The target is the doublecortin domain of human doublecortin domain-containing protein 1.

Target sequence: KLQPRVIKVTAYKNGSRTVFARVTVPTITLLLEECTEKLNLNMAARRVFLADGKEALEPEDIPHEADVYVSTGEPFLNPFKKIKD

Starting minibinder sequence: SAIIQADIDGNLGYLEDLEQLLQRLFRNGAPPAVIEEAANRIRMVLRFFRRKQLGRATPRQRRLYNYYLRYYRRARRRLRRLQ

Computed backbone of the complex, before any changes:
Amino acid sequence: KLQPRVIKVTAYKNGSRTVFARVTVPTITLLLEECTEKLNLNMAARRVFLADGKEALEPEDIPHEADVYVSTGEPFLNPFKKIKD
Amino acid sequence: SAIIQADIDGNLGYLEDLEQLLQRLFRNGAPPAVIEEAANRIRMVLRFFRRKQLGRATPRQRRLYNYYLRYYRRARRRLRRLQ
């Protein structure tokens, strides 16, 4: 890797259209920590999901300025997607 | 309440998983920056527990919190020797 990545995202509380924050941090742990506080979560943030439901484990997994969904352990629930079937 | 207890147990489970991850990283000789990232995540969870959950924790839950806090401190000392 030739350059460090900076994570710049709009982070939503998993399952919410309205609880979100803009976050710019260099690591997944700092993302989780900032989200725990800014989204007023009831447990420490644990997982970050992309809109397609893939889990982001490293900064490289997150596209620049992506929407991400932060969970405290529960599976991904995209609030902008209609329930199929 | 049952919801508060489930949240506390959820964070203790998270700490257990992070301990196992950090042990694997040390054992496998991961780069110090990678080890530090995992240690920082443990610190994040411990800080949340202390601030939000410790007052409602049972004696067993408090003993586990204290165990993970001591583990974190030992892990930080070990990490410093690698840097």

Every structure here is a prediction, and every binding outcome is inferred from those structures rather than measured.

Predicted binding by the N11Y/R41Q/V45M mutant falls far behind that of the starting design, our first reference. In that design, Asn11 on binder helix 1 rests against target Met43 and hydrogen-bonds to the backbone of target Ala44. On helix 2, Arg41 hydrogen-bonds to target Thr29 and lies along it and Leu32, while Val45 meets target Ala44. The mutant cannot be placed reliably, and no single mutation can take the blame, so we discard all three.

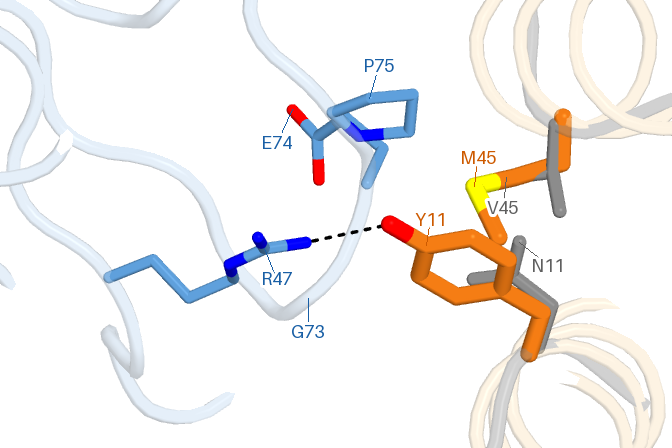
N11Y and V45M near target Arg47, Gly73, Glu74 and Pro75, with the old binder overlaid on the new pose, old side chains in gray, new ones in orange and target residues in blue. Only one of the repeated predictions is pictured each time, with dashes for its possible hydrogen bonds; only those that persist from model to model count as bonds in the text.

If R41S is made alone, the binder is predicted to bind far worse, again without a dependable pose. Arginine offers a polar tip for hydrogen bonding and a long stem that can cover target Thr29 and Leu32. Serine is presumably too short to do both jobs, and we keep Arg41.

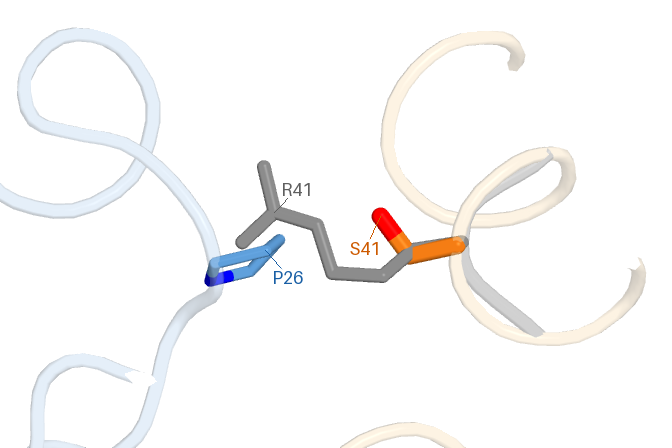
R41S near target Pro26, with the old binder overlaid on the new pose.

The D17E/A33S/M44F mutant is expected to bind about as strongly as the reference. Binder Glu17, on helix 1, preserves the aspartate's salt bridge to target Arg46, and position 33 stays clear of the interface. On helix 2, Met44 touches target Leu32 and Glu33, while the broader Phe44 also reaches Thr36 and Ala44. The backbone of binder Gly10 gains a hydrogen bond to target Arg46, but binder Tyr14 loses its hold on target Ala45, and binder Glu37 sits less snugly against target Thr29. Gains and losses may cancel, and the reference stands.

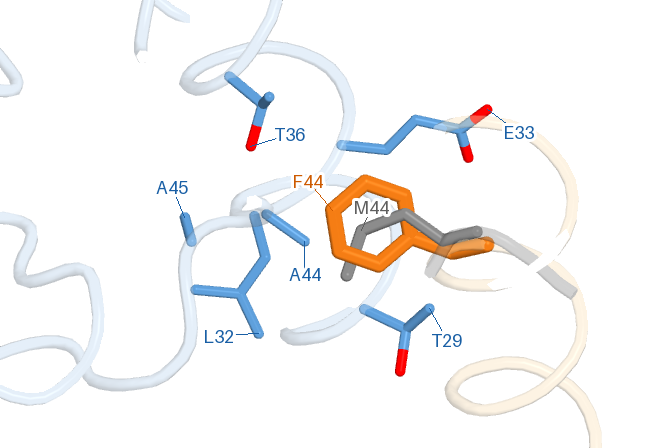
M44F among target Thr29, Leu32, Glu33, Thr36, Ala44 and Ala45.

G10F/N11L/M44N seems to diminish predicted affinity greatly, and is dropped. Binder Gly10, which only grazes target Met43, becomes bulky, while Leu11 lacks the polar group that Asn11 offers to the backbone of target Ala44. Asn44 puts a short polar side chain where methionine covered target Leu32. Any of these could hurt, but the pose is too uncertain to say which.

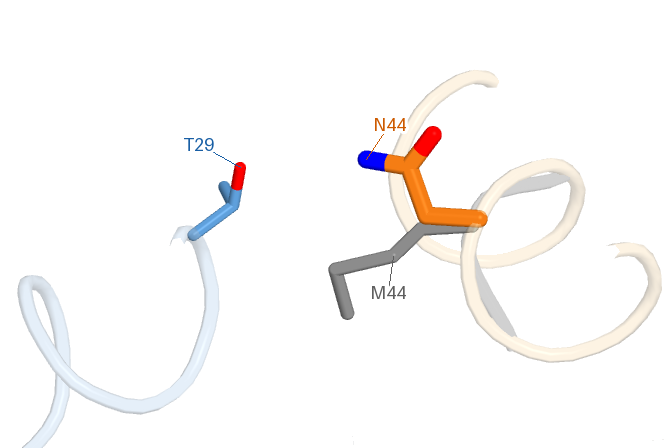
M44N near target Thr29, with the old binder overlaid on the new pose.

Modelled binding by the D17E/A39L/M44F mutant trails that of the reference, which we keep. Its contacts change just as those of D17E/A33S/M44F did, so they do not explain the drop. Comparing the two mutants casts suspicion on A39L, on helix 2 but away from the target. Perhaps leucine fits poorly there within the binder's own fold.

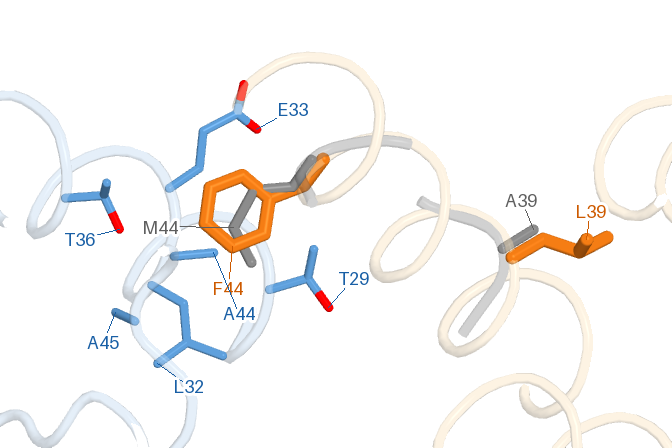
M44F and A39L, shown with target residues including Leu32, Glu33, Thr36 and Ala44.

With Y14L/M44Y/F48N, the binder is expected to bind far worse, and no reliable pose emerges. In the reference, binder Tyr14 spreads across target Ala44, Ala45 and Arg46, and Phe48 on helix 2 covers target Thr36, Asn42, Met43 and Ala44. Removing both rings plausibly strips away much of the buried surface, though the new Tyr44 could also contribute. None of these mutations is kept.

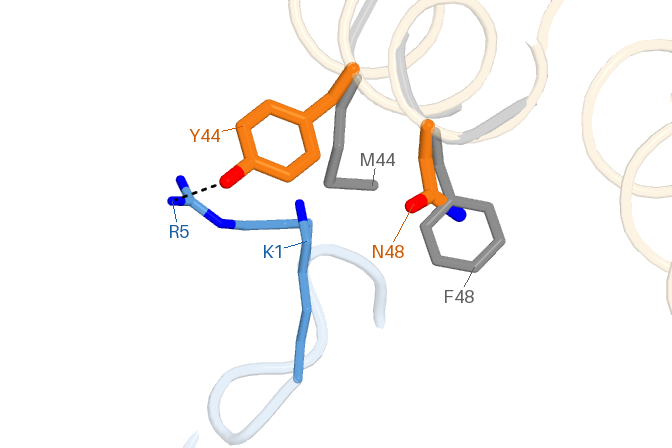
M44Y and F48N near target Lys1 and Arg5, with the old binder overlaid on the new pose.

The N40L mutant probably binds more strongly, according to the prediction, and becomes the reference. Position 40 on binder helix 2 only brushes target Thr29 with either side chain, so the contacts offer no explanation. Leucine generally favors a helix more than asparagine does, which may help in this particular sequence.

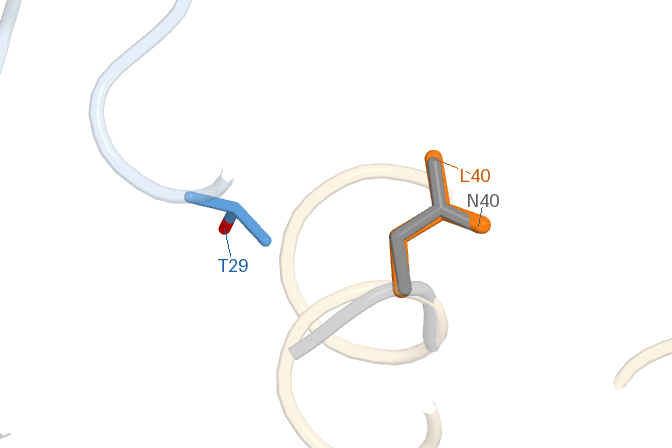
N40L beside target Thr29.

D7M appears to lower the computed affinity and is not retained. Asp7, on binder helix 1, lies against target Asn42 and Met43 and hydrogen-bonds to Asn42. Methionine touches both but gives up the hydrogen bond, and binder Asn11 slips away from target Met43. The cost may come from the lost bond, the disturbed neighbor or both.

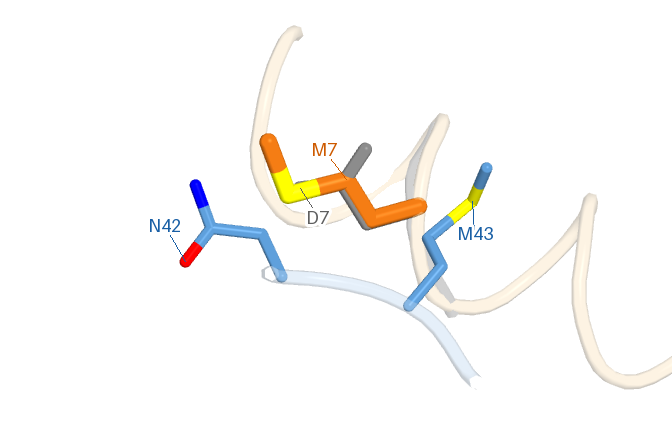
D7M beside target Asn42 and Met43.

Predicted binding by the S1N/Q20N/M44F mutant resembles that of the reference. Binder positions 1 and 20 do not engage the target, while Phe44 again adds target Thr36 and Ala44 to methionine's contacts. Binder Ala33 and Arg41 settle against target Leu2 and Thr29, respectively, but binder Asn11 loses touch with target Met43. The wider footprint brings no clear advantage, so the N40L design remains the reference.

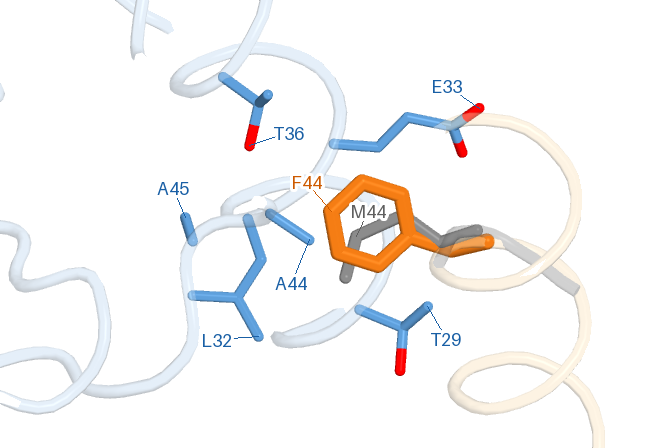
M44F with nearby target residues, including Leu32, Glu33, Thr36 and Ala44.

If D7N/N11D/Y14F is made, the binder is predicted to bind better, and all three helix 1 mutations carry forward. Asn7 keeps its contact with target Met43 but lets go of Asn42. Asp11, like the similarly shaped asparagine, touches target Met43 and hydrogen-bonds to the Ala44 backbone. Phe14 stays against target Ala44 and Arg46, giving up tyrosine's contact and hydrogen bond with Ala45. Meanwhile, Gln53 on binder helix 2 gains a hydrogen bond to the backbone of target Asn42. We cannot credit any one mutation, but the hydrogen bonds from Asp7 and Tyr14 are evidently dispensable here.

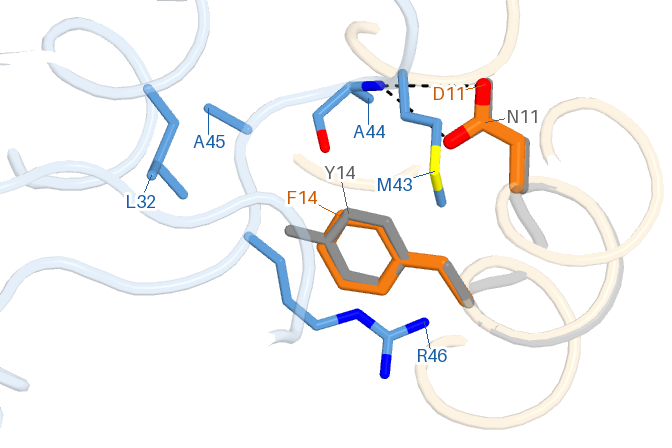
Y14F and N11D with target Leu32, Met43, Ala44, Ala45 and Arg46.

M44F on its own seems to leave predicted affinity intact. The ring extends the binder's coverage from target Leu32 and Glu33 to Thr36 and Ala44, but binder Arg47 loses its salt bridge to target Glu33. Seen in isolation, the mutation looks like an even trade, and the reference is unchanged.

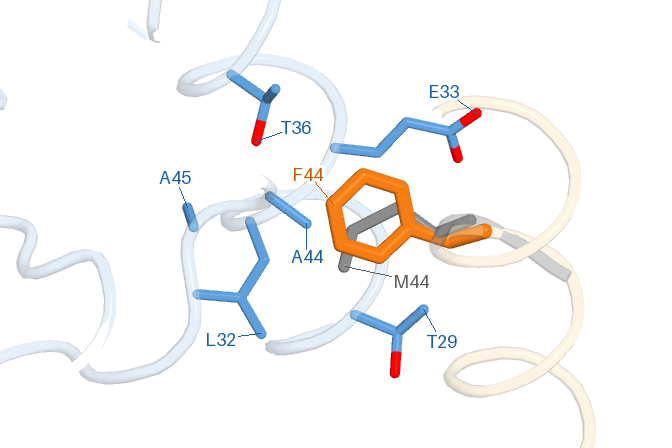
M44F facing target Thr29, Leu32, Glu33, Thr36, Ala44 and Ala45.

Computed binding by the N7V/D17Y/M44Y mutant falls far short of the reference's, and we set it aside. With no trustworthy pose, we can only reason from the old contacts. Val7 brings a branched side chain to the position beside target Met43, Tyr17 removes the charge that paired with target Arg46, and Tyr44 may bury a hydroxyl near target Leu32. Both mutants containing Tyr44 fare badly while phenylalanine is tolerated, which is suggestive, but neither isolates it.

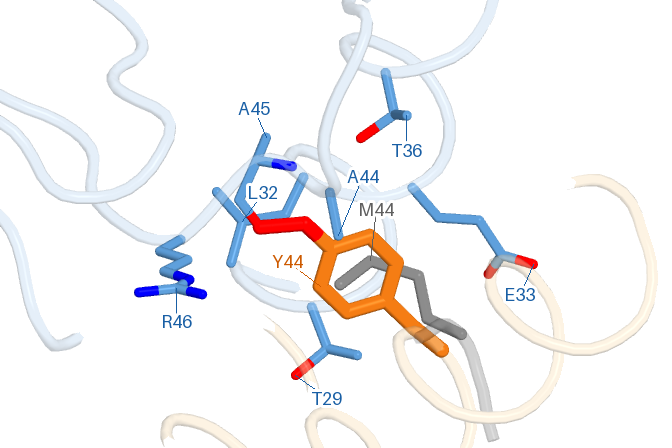
M44Y with target residues including Leu32, Glu33, Thr36, Ala44 and Arg46.

The A39V/M44F/R56N mutant is expected to bind slightly more strongly, and takes over as the reference. Binder Phe44 makes its familiar contacts with target Leu32, Glu33, Thr36 and Ala44, this time with no loss elsewhere. Positions 39 and 56 on helix 2 make no lasting contact with the target before or after. Since M44F alone was neutral, the small gain may reflect an indirect effect of its companions, or the combination.

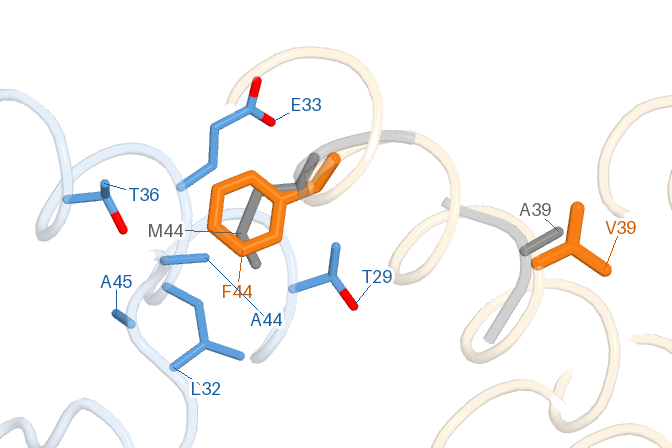
M44F and A39V, shown with target residues including Leu32, Glu33, Thr36 and Ala44.

D11N/F14Y/Q53S appears to leave modelled affinity about where it was, so the reference holds. Binder Asn11 does the same work as aspartate, and Tyr14 recovers its contact and backbone hydrogen bond with target Ala45. The shorter Ser53 no longer reaches target Asn42. Binder Glu37 nestles against target Thr29, while binder Arg51 loses its salt bridge to the target's own Glu37. These exchanges seem to balance.

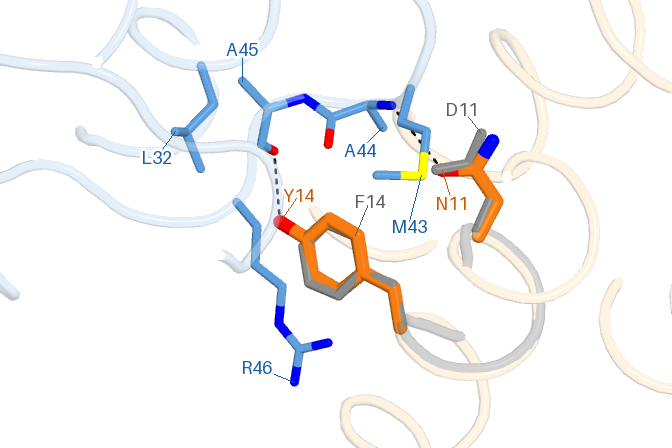
F14Y and D11N with target Leu32, Met43, Ala44, Ala45 and Arg46.

Predicted binding by the N7L/F14Y/F48Y mutant is close to that of the reference, which stays in place. Binder Leu7 touches target Asn42 as well as Met43, and Tyr14 hydrogen-bonds to the backbone of target Ala45. Tyr48 retains most of phenylalanine's coverage and adds hydrogen bonds to the target backbone at Leu41, Asn42 and Met43. These may yield little because polar groups must give up bonds to water to form them.

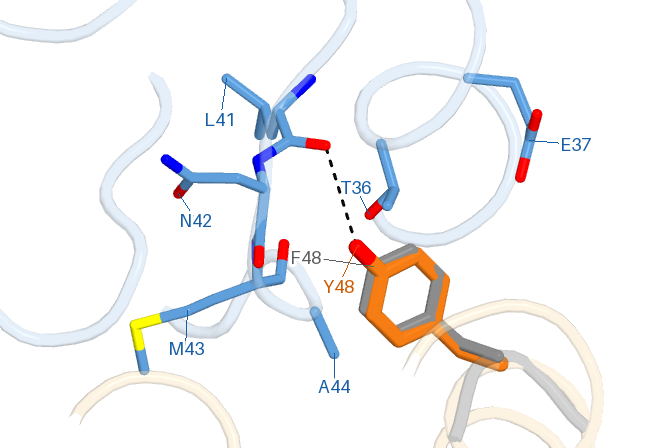
F48Y among target Thr36, Glu37, Leu41, Asn42, Met43 and Ala44.

With N7P/F14Y/N66R, the binder is expected to bind about equally well, and the mutations are not adopted. Binder Pro7 contacts target Asn42 and Met43, Tyr14 again bonds to the backbone of target Ala45, and position 66 on helix 3 lies outside the interface. Proline often disrupts helices, so its acceptance suggests that this early part of helix 1 is fairly forgiving.

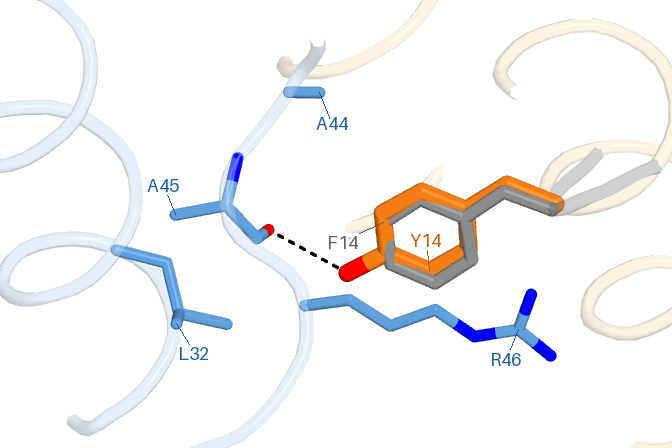
F14Y with target Leu32, Ala44, Ala45 and Arg46.

The R41M mutant is predicted to bind far less strongly, and has no convincing pose. Methionine can mimic the stem that binder Arg41 lays along target Thr29 and Leu32, but it lacks the charged, hydrogen-bonding tip. Taken with R41S, this suggests that neither a small polar group nor nonpolar length is enough. Arginine stays.

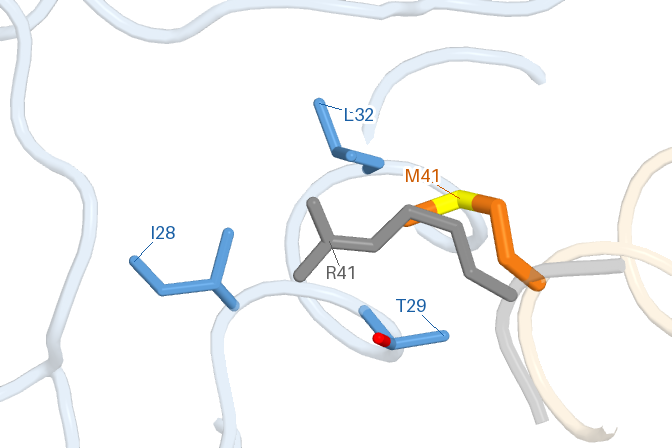
R41M beside target Ile28, Thr29 and Leu32.

D9E/L40N/N56R seems to preserve computed affinity, leaving the reference as it is. Binder positions 9 and 56 remain off the interface, and position 40 still only skims target Thr29. Notice that this mutant undoes N40L, which helped earlier, and R56N at no evident cost. The contacts do not say why. The value of Leu40 may depend on the surrounding sequence, or the accompanying mutations may compensate.

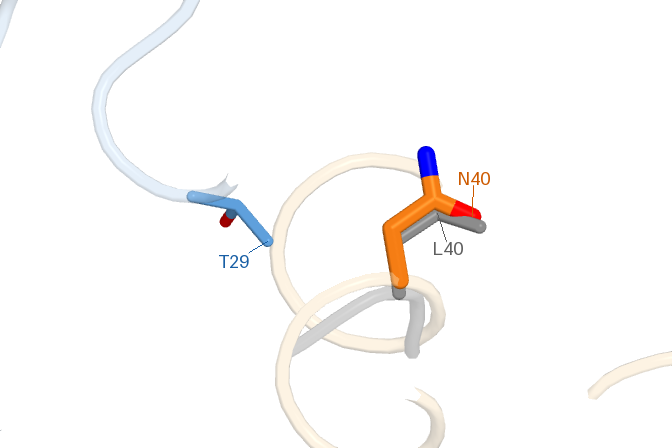
L40N beside target Thr29.

Modelled binding by the I3E/F14W/Q53H mutant roughly matches that of the reference and does not displace it. Binder position 3 is away from the interface, Trp14 keeps target Arg46 but leaves Ala44, and His53 loses glutamine's hydrogen bond to target Asn42. Binder Asp17 also loses its salt bridge to target Arg46, and Arg41 lies less closely on target Thr29. In possible compensation, the binder's Gly10 backbone bonds to target Arg46, while its Asp11 and Lys52 settle against target Ala44 and Asn42, respectively.

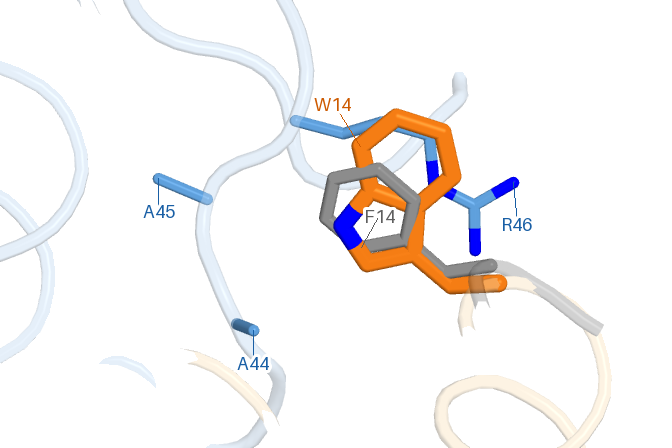
F14W with target Ala44, Ala45 and Arg46.

The best design overall is therefore the reference established by A39V/M44F/R56N. It differs from the start by D7N/N11D/Y14F/A39V/N40L/M44F/R56N, has a confidently modelled interface, and is predicted to bind far better than the starting design.

Final sequence: SAIIQANIDGDLGFLEDLEQLLQRLFRNGAPPAVIEEAVLRIRFVLRFFRRKQLGNATPRQRRLYNYYLRYYRRARRRLRRLQ

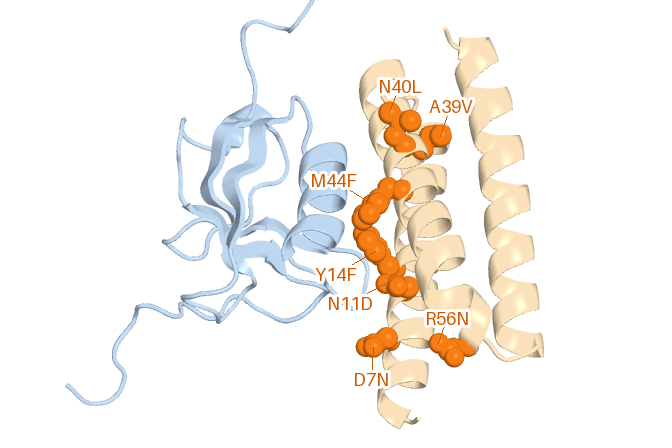
The whole final complex, with the target in pale blue, the binder in pale orange and the side chains that differ from the start as orange spheres.

Against this target, the predictions favor a binder that lays two helices across the target's Thr29 to Glu37 helix and its Asn42 to Arg46 stretch. The clearest requirement is arginine at binder position 41, facing target Thr29 and Leu32. Beside it belongs a largely nonpolar patch, with phenylalanine or methionine at 44, valine at 45, and phenylalanine or tyrosine at 48. On helix 1, the predictions favor aspartate or asparagine at 11, to bond with the backbone of target Ala44, and an aromatic ring at 14 against target Arg46.

Polar contacts surround this center: binder Asp17 with target Arg46, binder Glu37 with target Thr29, binder Arg51 with target Glu37, and binder Gln53 with target Asn42. Those from positions 17, 51 and 53 can apparently be traded for other contacts. Binder position 7 accepts several side chains, although methionine is predicted to bind worse than aspartate. Leu40 and Val39 are reasonable to keep, but any benefit seems indirect and may depend on context.

Above all, the predictions argue against replacing binder Arg41. They also caution against bulky or nonpolar residues at 11, losing the rings at 14 and 48, asparagine or tyrosine at 44, and leucine at 39, though those warnings rest on mutants that carry several mutations at once.